# Fitting a minibinder to a gp18 domain protein

The starting design was a 64-residue minibinder, modelled against a cyanophage baseplate Pam3 plug gp18 domain-containing protein from Desulfosporosinus.

Target sequence: MKIIPLTSAPYQSLTTTIPVDGKNLKLKLGISYNSAANYWTMSITDPSTSNLILDNIPLLTGGYPAADLLGQFKYLGLGSATIVNVGNSVMDSPDSTNLGTDFLLAWGDTIG

Starting binder: QTYKDYRLFPVRAKKDGKNILVAEVRDKKNNIVRSIELEEFDSDDYKPESFTDKQLDKVIKALQ

Predicted starting complex, target first:
């Protein structure tokens, strides 16, 4: 399980390598805040081809594994990801100020 | 967007070389309870922030 180092910058992009299912995936992640609907979203791009794989994934907490952000996309082989509340926040998802502090993105091997 | 006690989110995915629009359906606790493939599209610039009325009708029908 790897913690992806995010911030609350409203538009951020990073390329990172994530160990998934015994191999290393190099992925470009786009993170943006939907201020009209008040939730964070994520895009996943293959940095070698610039091919957009997933977009508009809502970064919300929930029960594990039922709220696995990638659970409905197992055919893509991207593993499993979740938002973890590591702060003392009573909120059930990150707001515009606390992504990367009270709420962390964790990513790892495919579950289920 | 909401429908009854569901929260509905448009998600874009690549499948079989095609772009598809998927409705991610969550309950009140944000657990994902359904995934509904709605339609294919060709545009690389399509960024769905909400459902059209036609797309929403498809989601509602699938949840009944």
């Amino acid at each position: 399980m790897k913690i992806i180092p995010l911030t609350s910058a409203p538009y951020q992009s990073l390329t990172t390598t994530i160990p998934v299912d015994g191999k290393n995936l190099k992925l470009k992640l786009g993170i943006s805040y939907n201020s009209a609907a008040n939730y964070w979203t994520m895009s996943i791009t293959d940095p070698s081809t610039s091919n957009l794989i997933l977009d508009n994934i809502p970064l919300l907490t929930g029960g594990y594994p039922a709220a696995d952000l990638l659970g409905q996309f197992k055919y893509l082989g991207l593993g499993s990801a979740t938002i973890v509340n590591v702060g003392n926040s009573v909120m059930d998802s990150p707001d515009s100020t606390n992504l990367g502090t009270d709420f962390l993105l964790a990513w790892g091997d495919t579950i289920g | 967007q909401t429908y009854k006690d569901y929260r509905l989110f448009p998600v874009r995915a690549k499948k079989d070389g095609k772009n598809i629009l998927v409705a991610e359906v969550r309950d009140k606790k944000n657990n994902i309870v359904r995934s509904i493939e709605l339609e294919e599209f060709d545009s690389d610039d399509y960024k769905p922030e909400s459902f059209t009325d036609k797309q929403l009708d498809k989601v509602i029908k699938a949840l009944q």

The binder's first strand lay along a target strand, with R12 and K14 making backbone hydrogen bonds to the target's D55 and I53. Binder F9 rested on target Y39, P58 and L60, while V11 and A13 met target F73. Binder E24 and S35 hydrogen-bonded to target Q72, and the binder loop from N30 to I32 reached the target loop running from L60 to A67.

All structures and changes in binding described here were computed, and none was checked by experiment. Each design was built on and compared with the best so far, the working design. Substitutions always refer to the binder.

## The paired strands and their surroundings

The first design combined R12->E, A13->E and E24->D, and the modelled interaction became much weaker. No reliable placement emerged, so only the old contacts offer clues. R12 had lain against target D55, which could repel a glutamate, and A13 had faced the ring of target F73, a poor neighbour for a charge. Shortening E24 may also have put target Q72 out of reach.

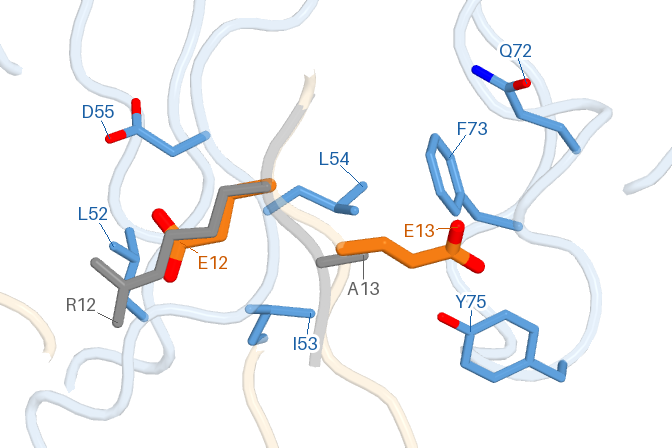
R12->E and A13->E laid onto the earlier pose near target L52, D55 and F73, with old side chains gray, new ones orange and target residues blue. These views use one predicted model apiece and draw its polar contacts as dashes; only those that persist from model to model count as bonds in the text.

With E24->L and E49->T, predicted binding was essentially unchanged. Leucine gave up the hydrogen bond to target Q72 and the contact with P58, but packed against Q72 and F73, perhaps an even trade. Neither residue at binder position 49 engaged the target consistently. The starting design stayed in place.

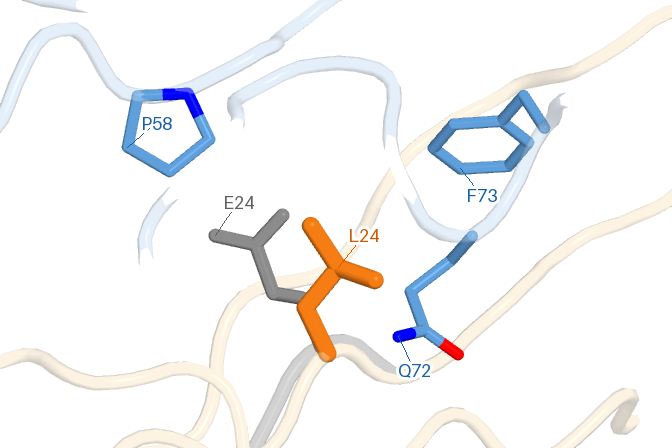
E24->L beside target P58, Q72 and F73.

R7->Q with K29->L also left the modelled interaction about where it was, and neither was kept. R7 had only grazed target L60, and glutamine made no lasting contact. Leucine, like the lysine before it, skimmed the target loop around T61 and G62. Both positions appeared peripheral.

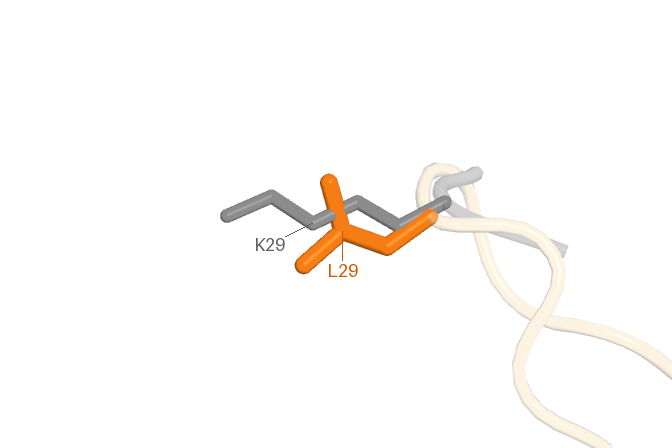
K29->L, with no target residue near enough to draw.

The modelled interaction weakened with K15->E, N30->Q and E49->K. The new E15 and Q30 still touched target Y75 and L60, respectively, and K49 found no regular partner. The losses lay elsewhere: binder K14 no longer packed against target I53 or bonded to Y75, suggesting a disturbance at that end of the strand.

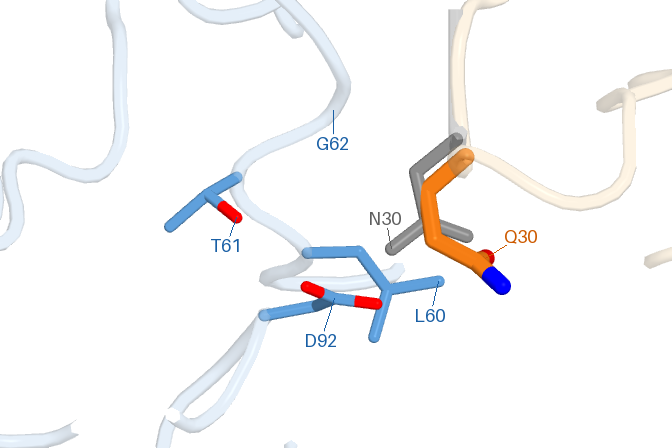
N30->Q near target L60, T61, G62 and D92.

Pairing K15->L with E24->K made predicted binding far weaker and left the binder's position uncertain. K15 had rested on target Y75, and E24 on P58 and Q72. Since leucine had been tolerated at position 24, a positive charge may fit poorly there, though the change at 15 could also be responsible.

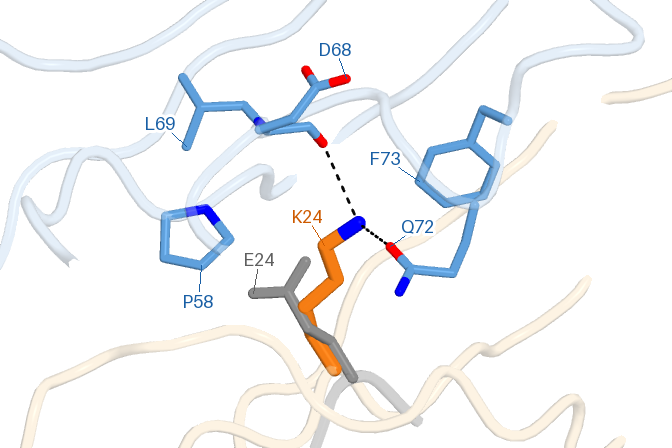
E24->K among target P58, D68, L69, Q72 and F73.

V11->D, I20->A and N30->H together weakened the modelled interaction sharply. Aspartate gained a hydrogen bond to target Q72 but put a charge against F73, where valine had offered a nonpolar surface. A20 lost a faint contact with target Y75. H30 stayed on target L60, yet binder N31 and I32 both let go of target A66.

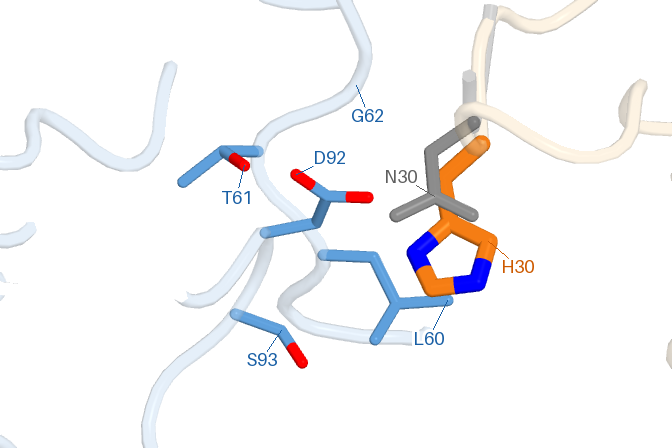
N30->H near target L60, T61, G62, D92 and S93.

A large drop in predicted binding followed A13->I and S35->Q. Isoleucine reached target L54 as well as F73, but binder V11 lost F73, and K14 and K15 lost Y75, as if the larger side chain had crowded its neighbours. Glutamine touched target Q72 without serine's hydrogen bond.

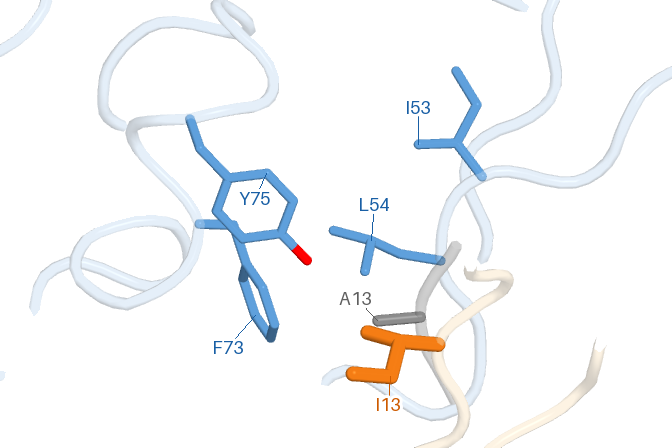
A13->I among target I53, L54, F73 and Y75.

R12->Y, S35->A and E49->T strengthened the modelled interaction, and this became the working design. Tyrosine preserved the backbone bond to target D55 and packed on N56, in place of arginine's packing on L52 and D55, which binder K47 took over. A35 still touched target Q72, so serine's hydrogen bond seemed dispensable. T49 brushed target N34, Y39 and N56. No single substitution can be credited.

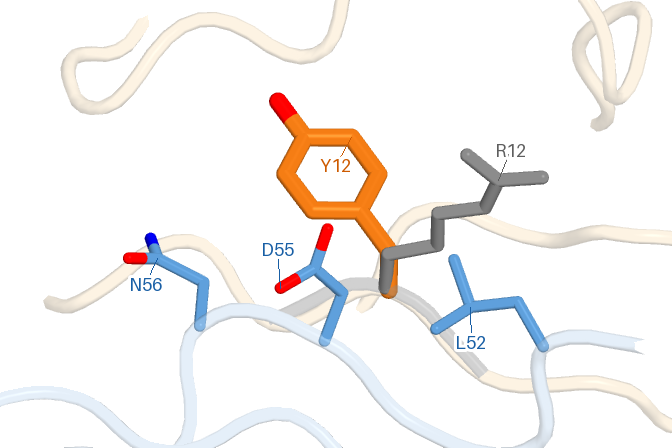
R12->Y alongside target L52, D55 and N56.

With P10->G and K14->I, predicted binding fell steeply, and the model could not settle on an arrangement. P10 had only lightly touched target N56, but K14 had paired with target I53. Exchanging rigid proline for flexible glycine may have loosened the strand, or isoleucine may have upset that pairing.

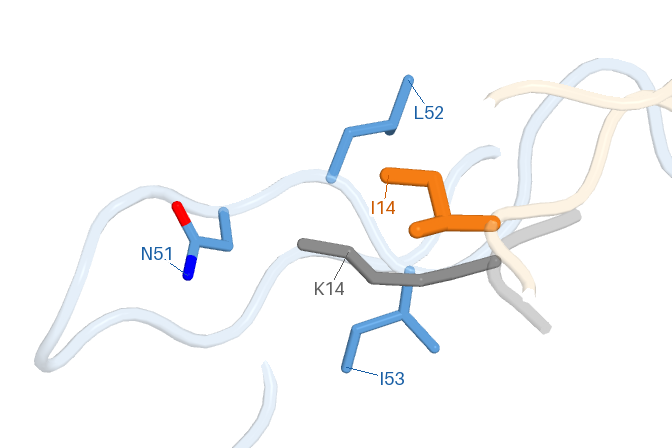
K14->I next to target N51, L52 and I53.

The modelled interaction grew stronger with A13->V and K47->H, and both were carried forward. Valine added target L54 to alanine's contact with F73. Unlike the larger isoleucine, it left binder V11 on F73, suggesting a space of limited size. Histidine gave up lysine's contact with target L52 but hydrogen-bonded to D55 and, through the backbone, to N56.

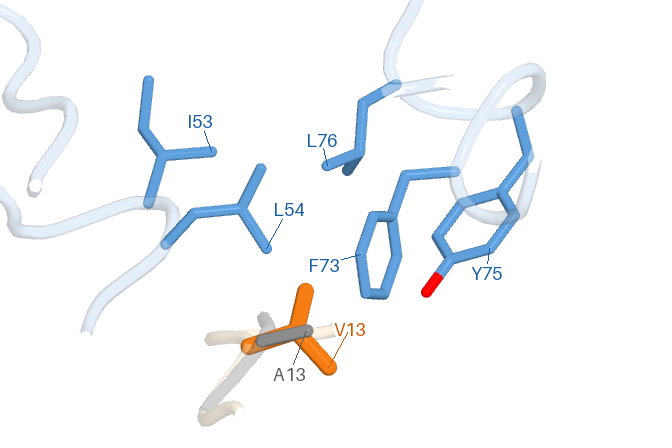
A13->V among target I53, L54, F73, Y75 and L76.

## The second strand and the contacts around it

I20->V alone made predicted binding stronger and joined the working design. Neither side chain held a steady contact with the target. Binder D44 gained packing on target L52, while Y12 and I32 lost theirs on target N56 and A67. These shifts do not clearly explain the gain, which may have come from how the binder's own strands settled.

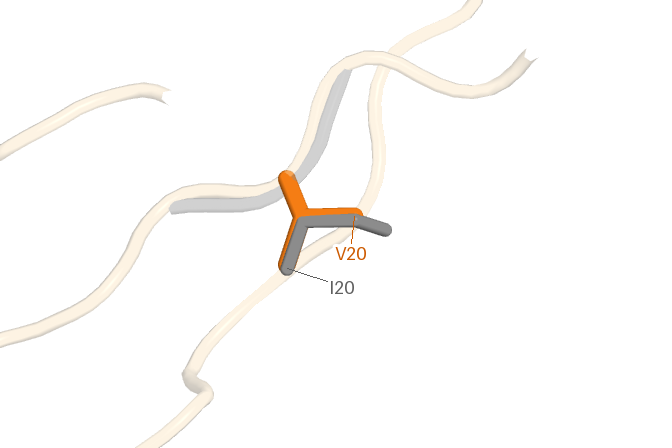
I20->V, with no target residue within drawing range.

R7->E, R26->T and D44->N left the modelled interaction much weaker. Arginine's long chain at 26 had covered target L60, which threonine scarcely reached. E7 lost a slight touch on the same leucine, and N44 came off target L52. Binder E24 and N31 also lost their hydrogen bonds to target Q72 and G63, so the loosening spread.

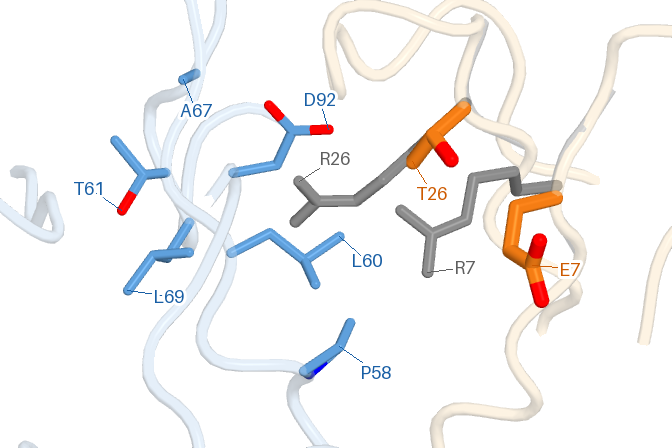
R26->T and R7->E near target P58, L60, T61 and D92.

## Along the first strand

For P10->T with V11->M, predicted binding was far weaker. Threonine hydrogen-bonded to target N56, and methionine spread beyond F73 onto L54, I57 and P58. However, binder V13 lost target F73, and E24 lost its bond to Q72. Methionine may have been too bulky, or the strand may have needed proline's restraint. Extra contacts at the substituted positions did not guarantee a better fit.

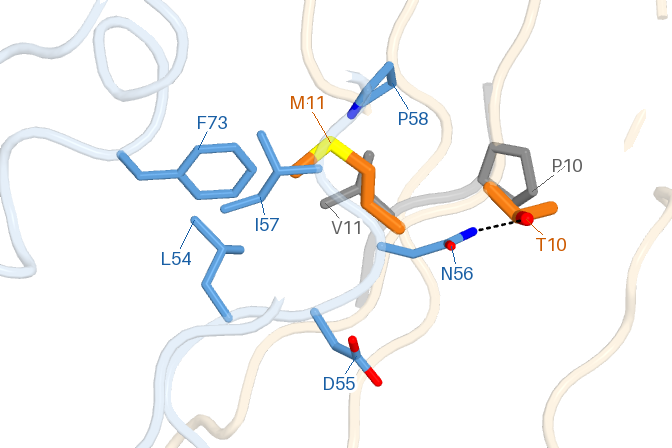
V11->M and P10->T along target L54 to P58, with F73 nearby.

The modelled interaction also declined greatly with P10->A, Y12->V and K29->R. All three kept their predecessors' contacts, including the backbone bond from position 12 to target D55. Yet binder D44 left target L52, and H47 lost its packing on D55 and its bond to N56. Tyrosine or proline may have helped position that binder loop.

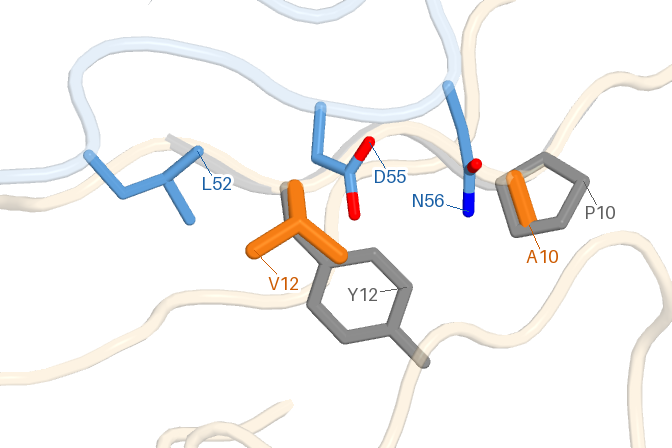
Y12->V and P10->A beside target L52, D55 and N56.

F9->L, K14->W and R26->V brought a marked weakening of predicted binding. Leucine retained target Y39 and P58 but missed L60, which the larger phenylalanine ring had reached. W14 still paired with target I53, and V26 still touched L60. As in the design carrying T26, binder E24 and N31 lost their hydrogen bonds, hinting that R26 supported this region.

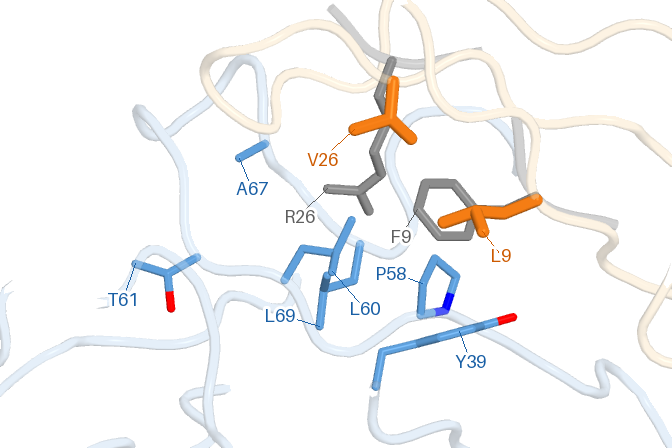
F9->L and R26->V around target Y39, P58 and L60.

Combining V13->T, K14->S and D44->N made the modelled interaction far weaker. Threonine, shaped like valine but polar, hydrogen-bonded to target Y75 and the I53 backbone while losing L54. Those bonds may not have repaid the cost of placing a hydroxyl in a nonpolar space. S14 kept the strand pairing, and N44 again lost target L52.

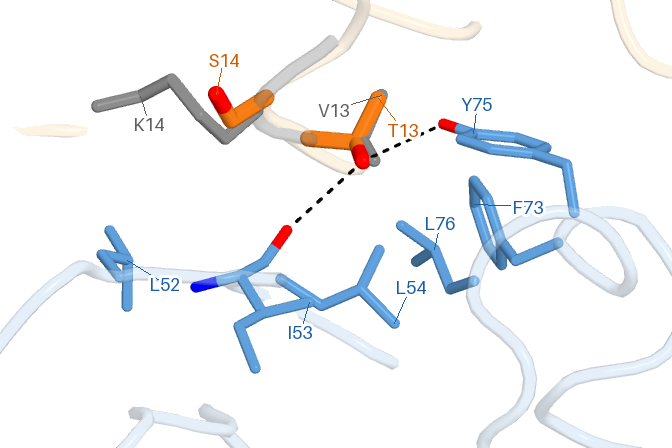
V13->T and K14->S near target I53, L54, F73 and Y75.

## The binder's loops

Predicted binding weakened with P10->K and N31->H. Lysine, like proline, only grazed target N56. Asparagine had bonded to the backbone of target G63 and packed on A66, whereas histidine shifted to P65 and A67. Binder I32 lost its backbone bond to A66, suggesting that the two loops no longer meshed as well.

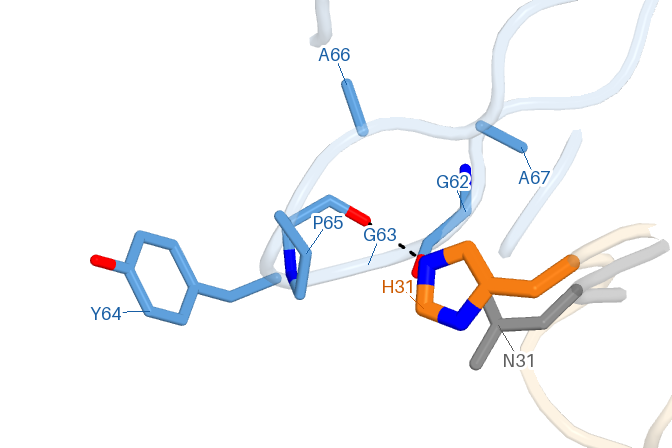
N31->H against the target loop from G62 to A67.

On its own, T49->S weakened the modelled interaction. By this point T49 hydrogen-bonded to target N34, and serine did too, so the contacts do not explain the loss. Threonine's extra methyl group may have steadied the loop or helped fill the space beside it.

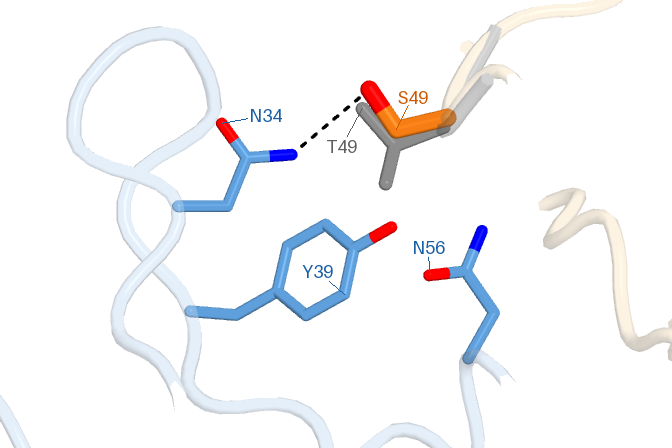
T49->S near target N34, Y39 and N56.

## What the target wants

The best design overall was the one completed by I20->V, which also carried R12->Y, A13->V, S35->A, K47->H and E49->T. Its modelled interaction was much stronger than the starting design's, and its interface was predicted with confidence.

Final binder: QTYKDYRLFPVYVKKDGKNVLVAEVRDKKNNIVRAIELEEFDSDDYHPTSFTDKQLDKVIKALQ

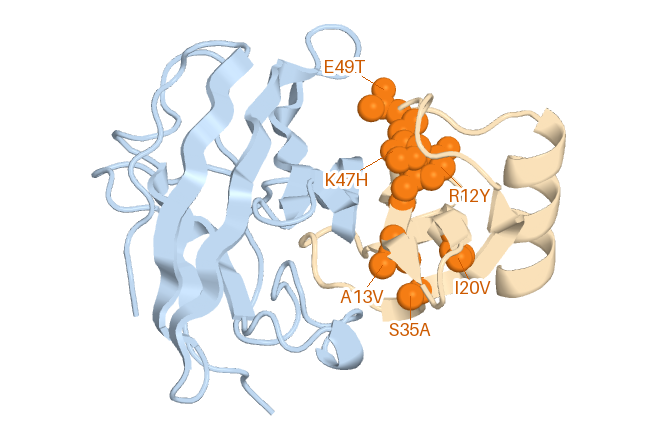
The whole final complex, with the target pale blue, the binder pale orange and side chains that differ from the start as orange spheres.

The predictions favor a binder strand that pairs through positions 12 and 14 with target D55 and I53, carrying tyrosine and lysine there. They favor an aromatic ring at 9 over target Y39, P58 and L60, and compact nonpolar valines at 11 and 13 against target F73, with V13 also reaching L54.

Around that core, the preferred binder has a long side chain at 26 on target L60, E24 and a small residue at 35 against Q72, and N31 and I32 bonded to the target loop's backbone. D44, H47 and T49 meet target L52, D55 and N34. Only valine over isoleucine at 20 and threonine over serine at 49 were tested singly, so the other preferences are inferred from combinations.

The predictions argue against charged, polar or oversized side chains at 11 and 13, and against shortening R26. They also suggest keeping P10, since every design that replaced it had weaker modelled binding, though always alongside other substitutions.